User: What chemical problem does this site on the DUF2188 domain-containing protein from Actinomycetes pose for a nanobody?

Target: MSRGDVETYYAMGAWHSRIEGEASPFATGGTKAEQVATGAEEARRRRCDHIIKNAYGRVDDQHSYRRSPHQATR

Starting nanobody: EVQLVESGGGLVQAGESLRLSCAASGSSSELDIAGWYRQPPGKQREGVAAIVGNSYKVYAESVKGRFAISKANAKNTVYLQMNSLRPEDTAVYYCKVFVDGDDYWGQGTQVTVSS

Predicted starting complex, target first:
């Protein structure tokens, strides 16, 4: 994984949020709601995508924070 | 500085409803990510619901189908509609918002559900 996006996922009985390309999650535990919020905050800080997977490992949703808030349309 | 004002808590009977509000002031930006957390007596705080952007909503399994999170951007306010309340929903409820790169927490509002 080379994109640096954030993934929120379920594994080994717990919810986690991880940066793609890193071996360990940066946050673990709590409810799905808690980890989705945690992952979204980190993806917003990093200006990357946030991939949200369900308990079966399929992507439920994906949000992008890659667009610059400074970019203006001519 | 961003300040959060929570309201809507109280004492209700099982099966009744409450609506919590969390109004953010001191921010020039829309709320990015918002959520509600609760701390039941003698237990750890847990995330109850989150809204990401304007429309993506996610819930703890224990409240799914009974609680609904929503947001009014014009008022910088997040709501939690709590229906079909149960005694186990008794907790201090906190809102948390992420705006302008930082997290902010409310002071908490007590919800007590009697049988």
């Amino acid at each position: 994984m080379s994109r640096g996006d954030v993934e929120t996922y379920y594994a080994m009985g717990a919810w986690h949020s991880r940066i793609e390309g890193e071996a360990s999650p940066f946050a673990t535990g709590g409810t799905k709601a808690e980890q989705v919020a945690t992952g979204a905050e980190e993806a917003r800080r990093r200006r990357c995508d946030h991939i949200i997977k369900n308990a079966y490992g399929r992507v439920d949703d994906q949000h992008s924070y890659r667009r610059s808030p400074h970019q203006a349309t001519r | 500085e961003v300040q959060l004002v929570e309201s809507g808590g109280g004492l209700v009977q099982a099966g009744e409803s409450l609506r919590l509000s969390c109004a953010a002031s001191g921010s020039s930006s829309e709320l990015d990510i918002a959520g509600w957390y609760r701390q039941p007596p003698g237990k750890q705080r847990e995330g109850v619901a989150a809204i990401v952007g304007n429309s993506y909503k996610v819930y703890a399994e224990s409240v799914k189908g009974r609680f609904a999170i929503s947001k009014a951007n014009a008022k910088n306010t997040v709501y939690l509609q709590m229906n079909s309340l149960r005694p186990e929903d008794t907790a201090v409820y906190y809102c948390k918002v992420f705006v302008d790169g930082d997290d902010y927490w409310g002071q908490g509002t007590q919800v007590t559900v009697s049988s």

Model: A target helix sets small nonpolar residues (Ala33, Val36, Ala37, Ala40) beside charged ones (Glu34, Glu41, Arg44, Arg45). The nanobody must cover the former while accommodating both signs of charge. All structures and outcomes here are computed, with no experiment behind them. Numbering is sequential along each chain, and replacements are always in the nanobody.

User: Val58 in CDR2 rests against target Lys32, Ala33 and Val36. How would you describe the impact of Val58→Leu?

Model: Strongly negative, the prediction says. No reliable binding pose emerges, perhaps because leucine reaches too far for this close fit.

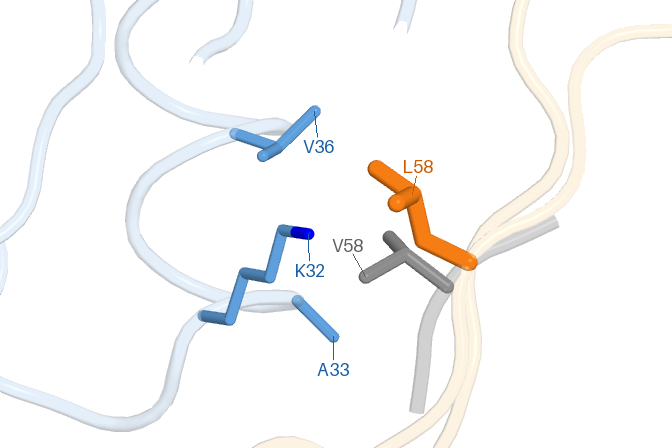
Val58→Leu by target Lys32, Ala33 and Val36, with the old side chain gray, the new orange and the target's residues blue. In every panel, a dashed line is a polar contact in that particular model; the discussion ignores those that don't recur across predictions.

User: Ile33 in CDR1 touches target Ala37, Ala40 and Glu41, and Phe98 in CDR3 touches target Glu41, Arg44 and Arg45. How does affinity change with Ile33→Pro + Val58→Ile + Phe98→Tyr?

Model: Predicted affinity falls sharply, with no convincing complex. Three nonpolar contacts change together, so none can be blamed alone.

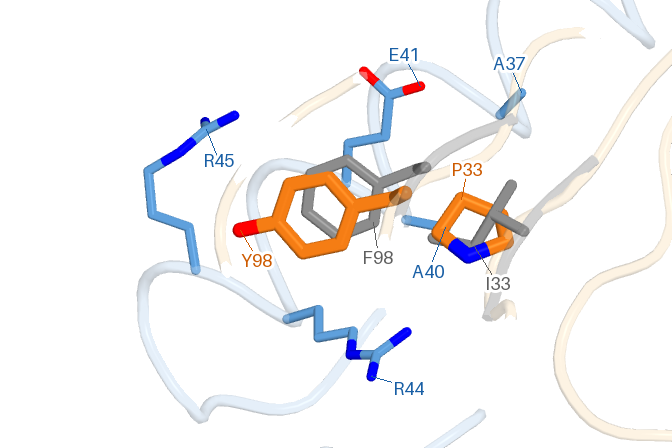
Ile33→Pro and Phe98→Tyr near target Ala37, Ala40, Glu41, Arg44 and Arg45.

User: How does Ile33→Arg, at that same alanine patch, fare against the working design?

Model: It is predicted to fare far worse, without a dependable pose. A long, charged side chain probably suits the target's alanines poorly, even with its Glu41 nearby.

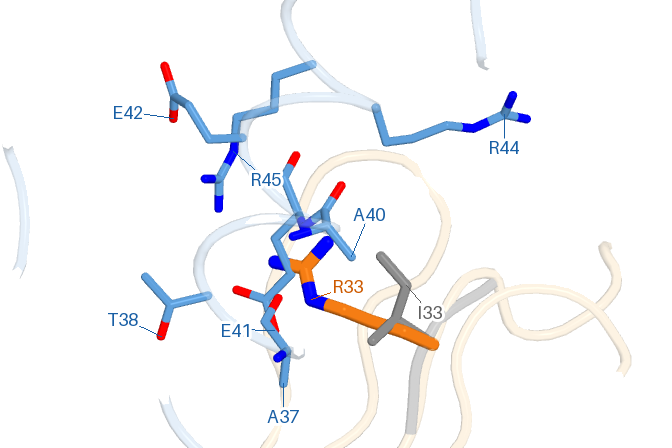
Ile33→Arg, laid onto the earlier pose, near target Ala37, Ala40 and Glu41.

User: Val52 in CDR2 contacts target Ala40 and His63. What happens with Val52→His?

Model: Modelled binding gets much weaker, and the placement becomes uncertain. The polar ring may be too bulky here.

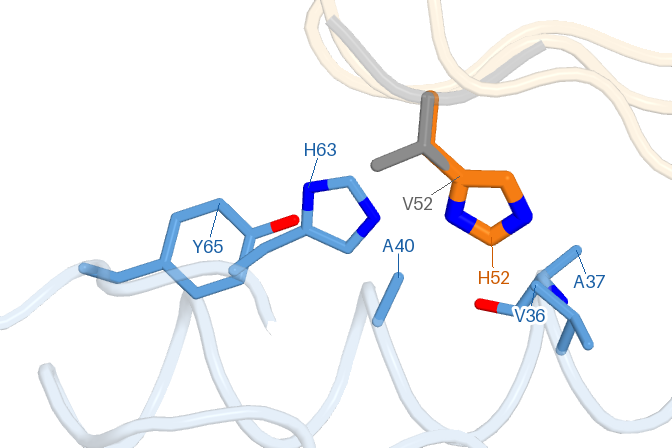
Val52→His, laid onto the earlier pose, near target Val36, Ala40 and His63.

User: Lys96 in CDR3 forms a salt bridge with target Glu41. Any penalty from Lys96→His?

Model: Yes, a large predicted one. The pose shifts and histidine hydrogen-bonds to target Arg44 instead, while nanobody Asp32 loses its salt bridge to that arginine. Shorter and mostly neutral, histidine likely cannot stand in for lysine's charge.

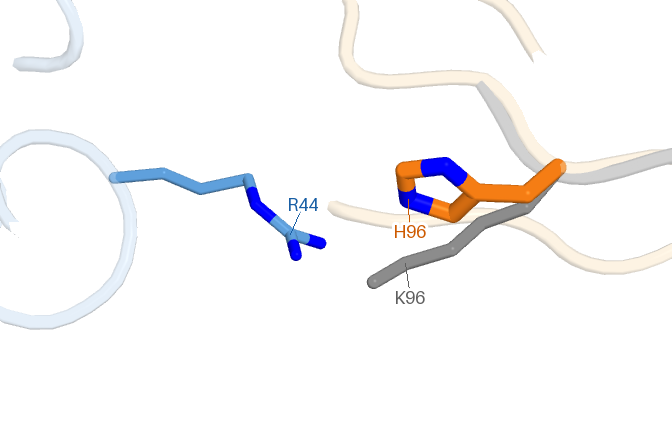
Lys96→His by target Arg44, with the old binder laid onto the new pose.

User: Tyr59 in CDR2 only grazes target Ala33. Would Tyr59→Trp + Lys96→Glu + Phe98→His, which also changes two partners of target Glu41, be worth keeping?

Model: No, predicted binding declines steeply, leaving no credible pose. Putting an acid opposite Glu41 is a plausible cause, though this mutant doesn't isolate it.

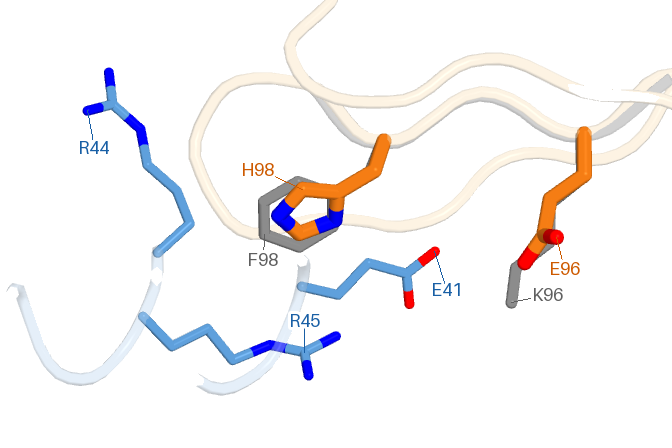
Lys96→Glu and Phe98→His, laid onto the earlier pose, near target Glu41, Arg44 and Arg45.

User: Asp103 in CDR3 pairs with target Arg45 but lies close to target Glu41. What is the impact of Asp103→Ser?

Model: Positive, by the prediction, and this becomes the working design. Serine gives up the salt bridge and hydrogen-bonds to Glu41. Relief from like-charge repulsion probably outweighs the loss here.

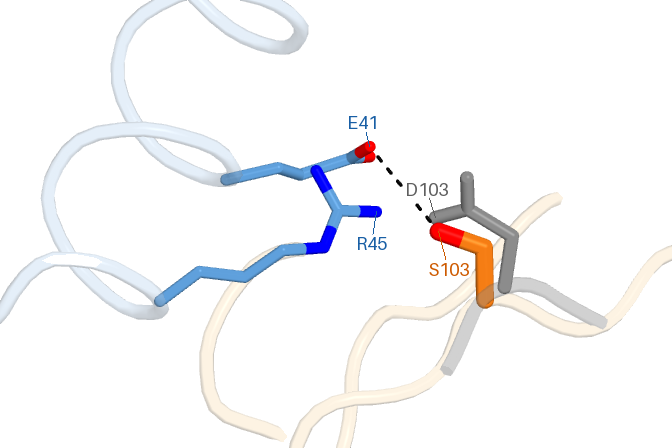
Asp103→Ser beside target Glu41 and Arg45.

User: Tyr56 in CDR2 lies against target Ile52, Asp61 and His63. Describe the affinity change from Tyr56→His.

Model: Predicted affinity falls. Histidine keeps those neighbors and even adds a hydrogen bond to Asp61, so tyrosine's larger ring may simply cover these strands better.

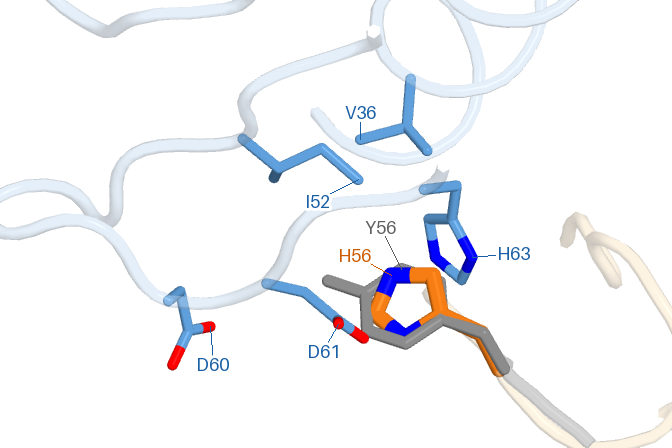
Tyr56→His among target Ile52, Asp61 and His63.

User: Asp32 in CDR1 forms a salt bridge with target Arg44. How does Asp32→Trp + Val52→His + Phe98→Arg fare, with the valine over target Ala40 and the phenylalanine by the arginines also replaced?

Model: Far worse in the model, which finds no trustworthy arrangement. Val52→His was already damaging alone, so little can be inferred about the other two.

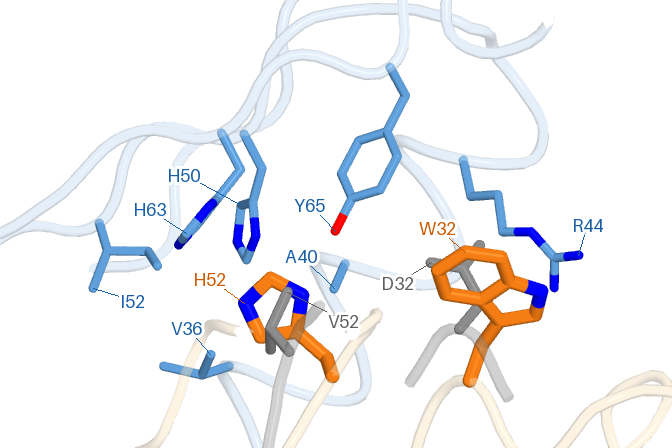
Asp32→Trp and Val52→His near target Ala40, Arg44 and His63.

User: Phe98 spans target Glu41, Arg44 and Arg45. What happens with Phe98→Ile?

Model: Computed binding gets much weaker. Isoleucine reaches only Glu41, and nanobody Ile33 slips off target Ala37 and Glu41. A broad aromatic face seems to suit the arginines in a way that a branched hydrocarbon cannot.

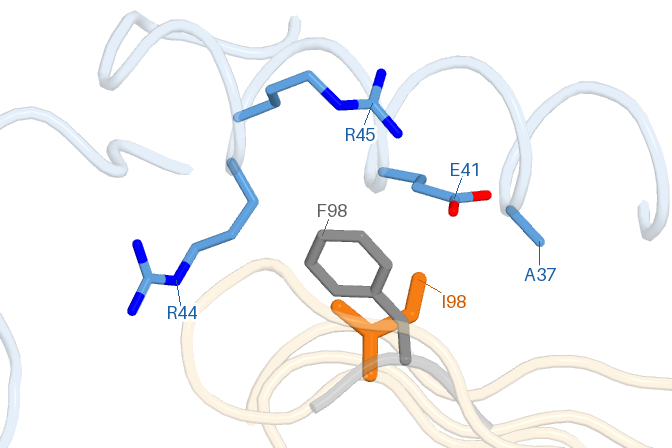
Phe98→Ile near target Glu41, Arg44 and Arg45.

User: Ser28 in CDR1 and Ser55 in CDR2 have no stable target partners, while Ser103 hydrogen-bonds to target Glu41. Any penalty from Ser28→Thr + Ser55→Arg + Ser103→Asp?

Model: Yes, a penalty is predicted. Thr28 and Arg55 find no partners either, and Asp103 regains both the salt bridge to target Arg45 and the repulsion from Glu41. That reversal of the earlier gain is the likeliest cause.

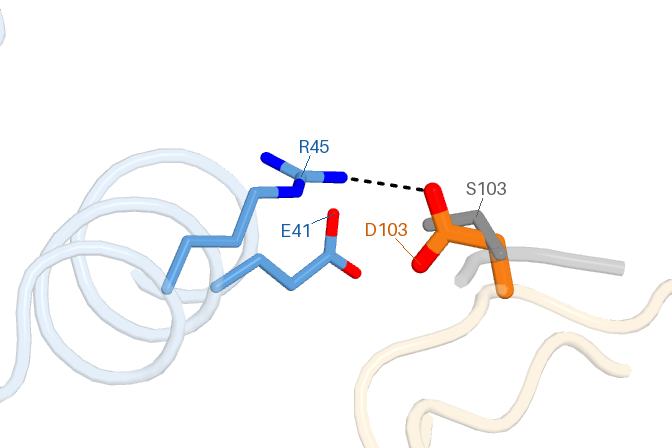
Ser103→Asp beside target Glu41 and Arg45.

User: Gly101 in CDR3 just brushes target Arg45. Would Gly101→Tyr be worth keeping?

Model: Yes, predicted binding improves, and it joins Ser103 in the working design. Tyrosine lies against target Arg44 and Arg45 and hydrogen-bonds to target Arg47, although nanobody Asp32 nestles less closely against Arg44. The added contacts probably help in this setting.

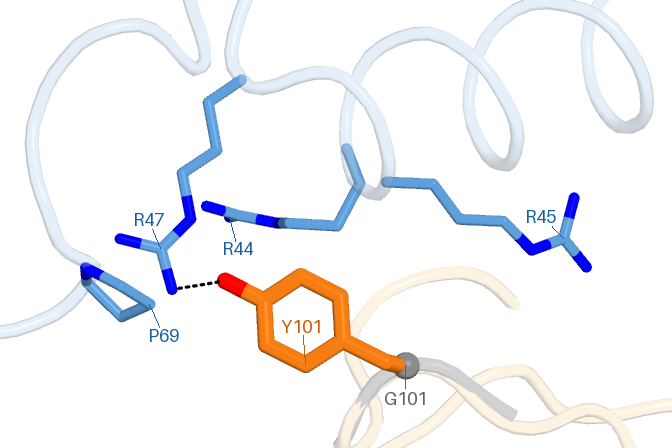
Gly101→Tyr near target Arg44, Arg45 and Arg47.

User: Glu30 in CDR1, like Ser55, makes no lasting target contact, and Ser103 still bonds to target Glu41. What is the impact of Glu30→Asp + Ser55→Arg + Ser103→Asp?

Model: Strongly negative, as modelled, with no reliable pose. The old contacts don't explain so large a drop.

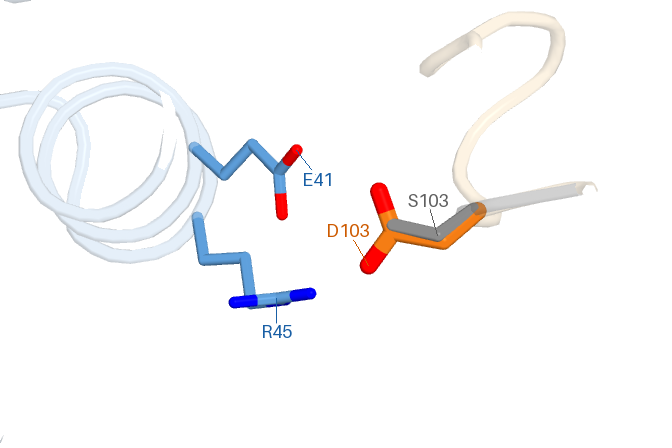
Ser103→Asp, laid onto the earlier pose, beside target Glu41 and Arg45.

User: Ala34 in CDR1 also lacks a steady target partner. Describe the affinity change from Glu30→Asp + Ala34→Val + Ser103→Asp.

Model: Predicted affinity rises, and all three enter the working design. Asp30 forms a backbone-to-backbone hydrogen bond with target His70, Val34 has no steady contact, and Asp103 again sits near target Glu41. Nanobody Ile33 and Gly53 now engage target Tyr65, and Val52 reaches target Val36, while contacts with target Ala37 and His63 fade.

The loops may settle differently, but no single replacement earns the credit. Compared with the previous mutant, having Val34, lacking Arg55, or both could matter.

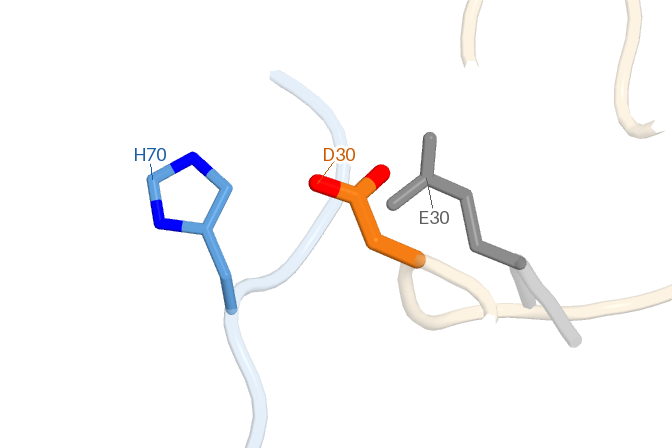
Glu30→Asp beside target His70.

User: Val52 now sits against target Val36 and Ala40. How does Val52→Phe fare?

Model: It is predicted to fare far worse, with no well-defined complex. A nonpolar ring does as poorly as histidine did, which suggests that space is the limit.

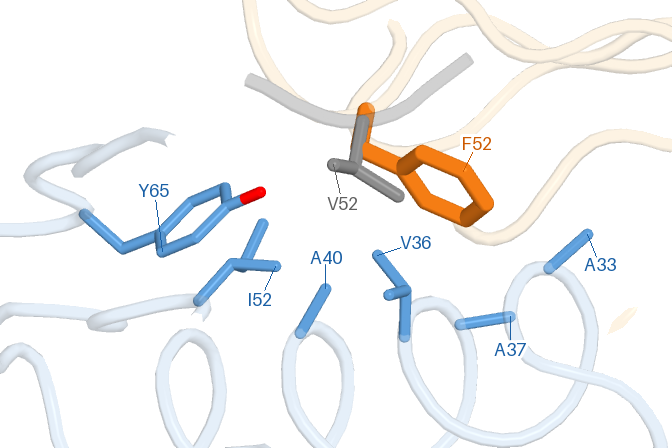
Val52→Phe near target Val36, Ala40 and Tyr65.

User: Tyr101 currently touches target Arg44 and Arg45. What happens with Tyr101→Gly?

Model: Predicted binding is roughly unchanged, so tyrosine stays. Glycine only skims Arg45, but nanobody Ser29 gains contact with target Pro69, and Ile33 with Arg44. These may compensate, so tyrosine's benefit appears to depend on context.

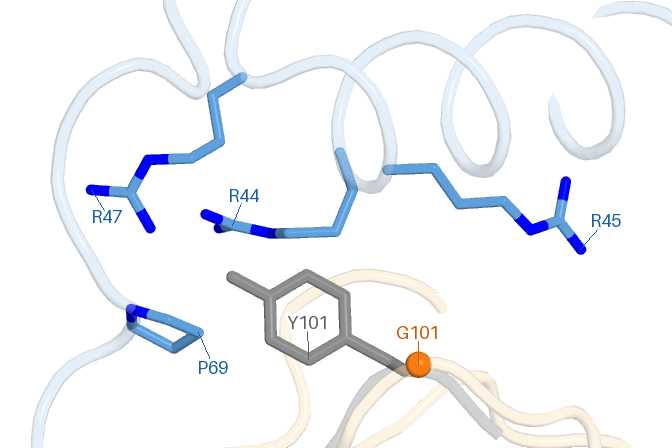
Tyr101→Gly near target Arg44, Arg45, Arg47 and Pro69.

User: Any penalty from Tyr101→Glu, beside those same arginines?

Model: None is predicted, and no bonus either, so the working design stands. Glutamate touches target Arg45 without forming a salt bridge, and nanobody Ser29 again meets target Pro69. The position now seems tolerant.

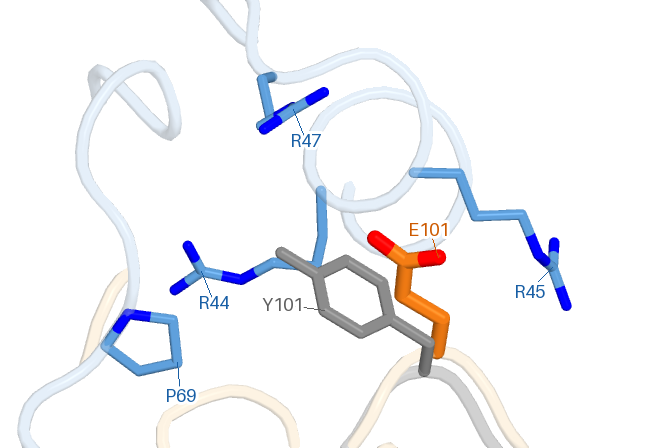
Tyr101→Glu near target Arg44, Arg45, Arg47 and Pro69.

User: Which design comes out best overall?

Model: The one carrying Glu30→Asp + Ala34→Val + Gly101→Tyr, with position 103 back at aspartate. Its modelled interface is confident, and it is predicted to bind far better than the start.

Final nanobody: EVQLVESGGGLVQAGESLRLSCAASGSSSDLDIVGWYRQPPGKQREGVAAIVGNSYKVYAESVKGRFAISKANAKNTVYLQMNSLRPEDTAVYYCKVFVDYDDYWGQGTQVTVSS

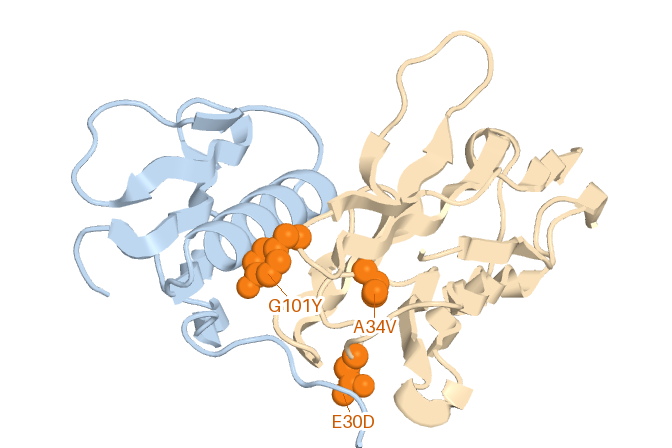
The whole final complex, target pale blue and nanobody pale orange, with side chains that differ from the start as orange spheres.

User: So what does this target want from a binder?

Model: The predictions favor compact nonpolar side chains over the target helix, namely Ile33, Val52 and Val58, with the large ring of Tyr56 on the neighboring strands. At the helix's charged end, they favor aromatic Phe98 across the target's arginines and positive Lys96 opposite its Glu41. Nanobody Asp32 also pairs with target Arg44, though it is never replaced alone.

The framework's Tyr37, Gly47 and Ala60 hold the region around target Thr31 and Glu34, while the backbones of Asp30 and Gly53 reach target His70 and Tyr65. Preferences at nanobody positions 101 and 103 depend on the surrounding sequence. The predictions argue against extra bulk at 52 or 58, arginine at 33, histidine at 56, and giving up the charge at 96 or the ring at 98.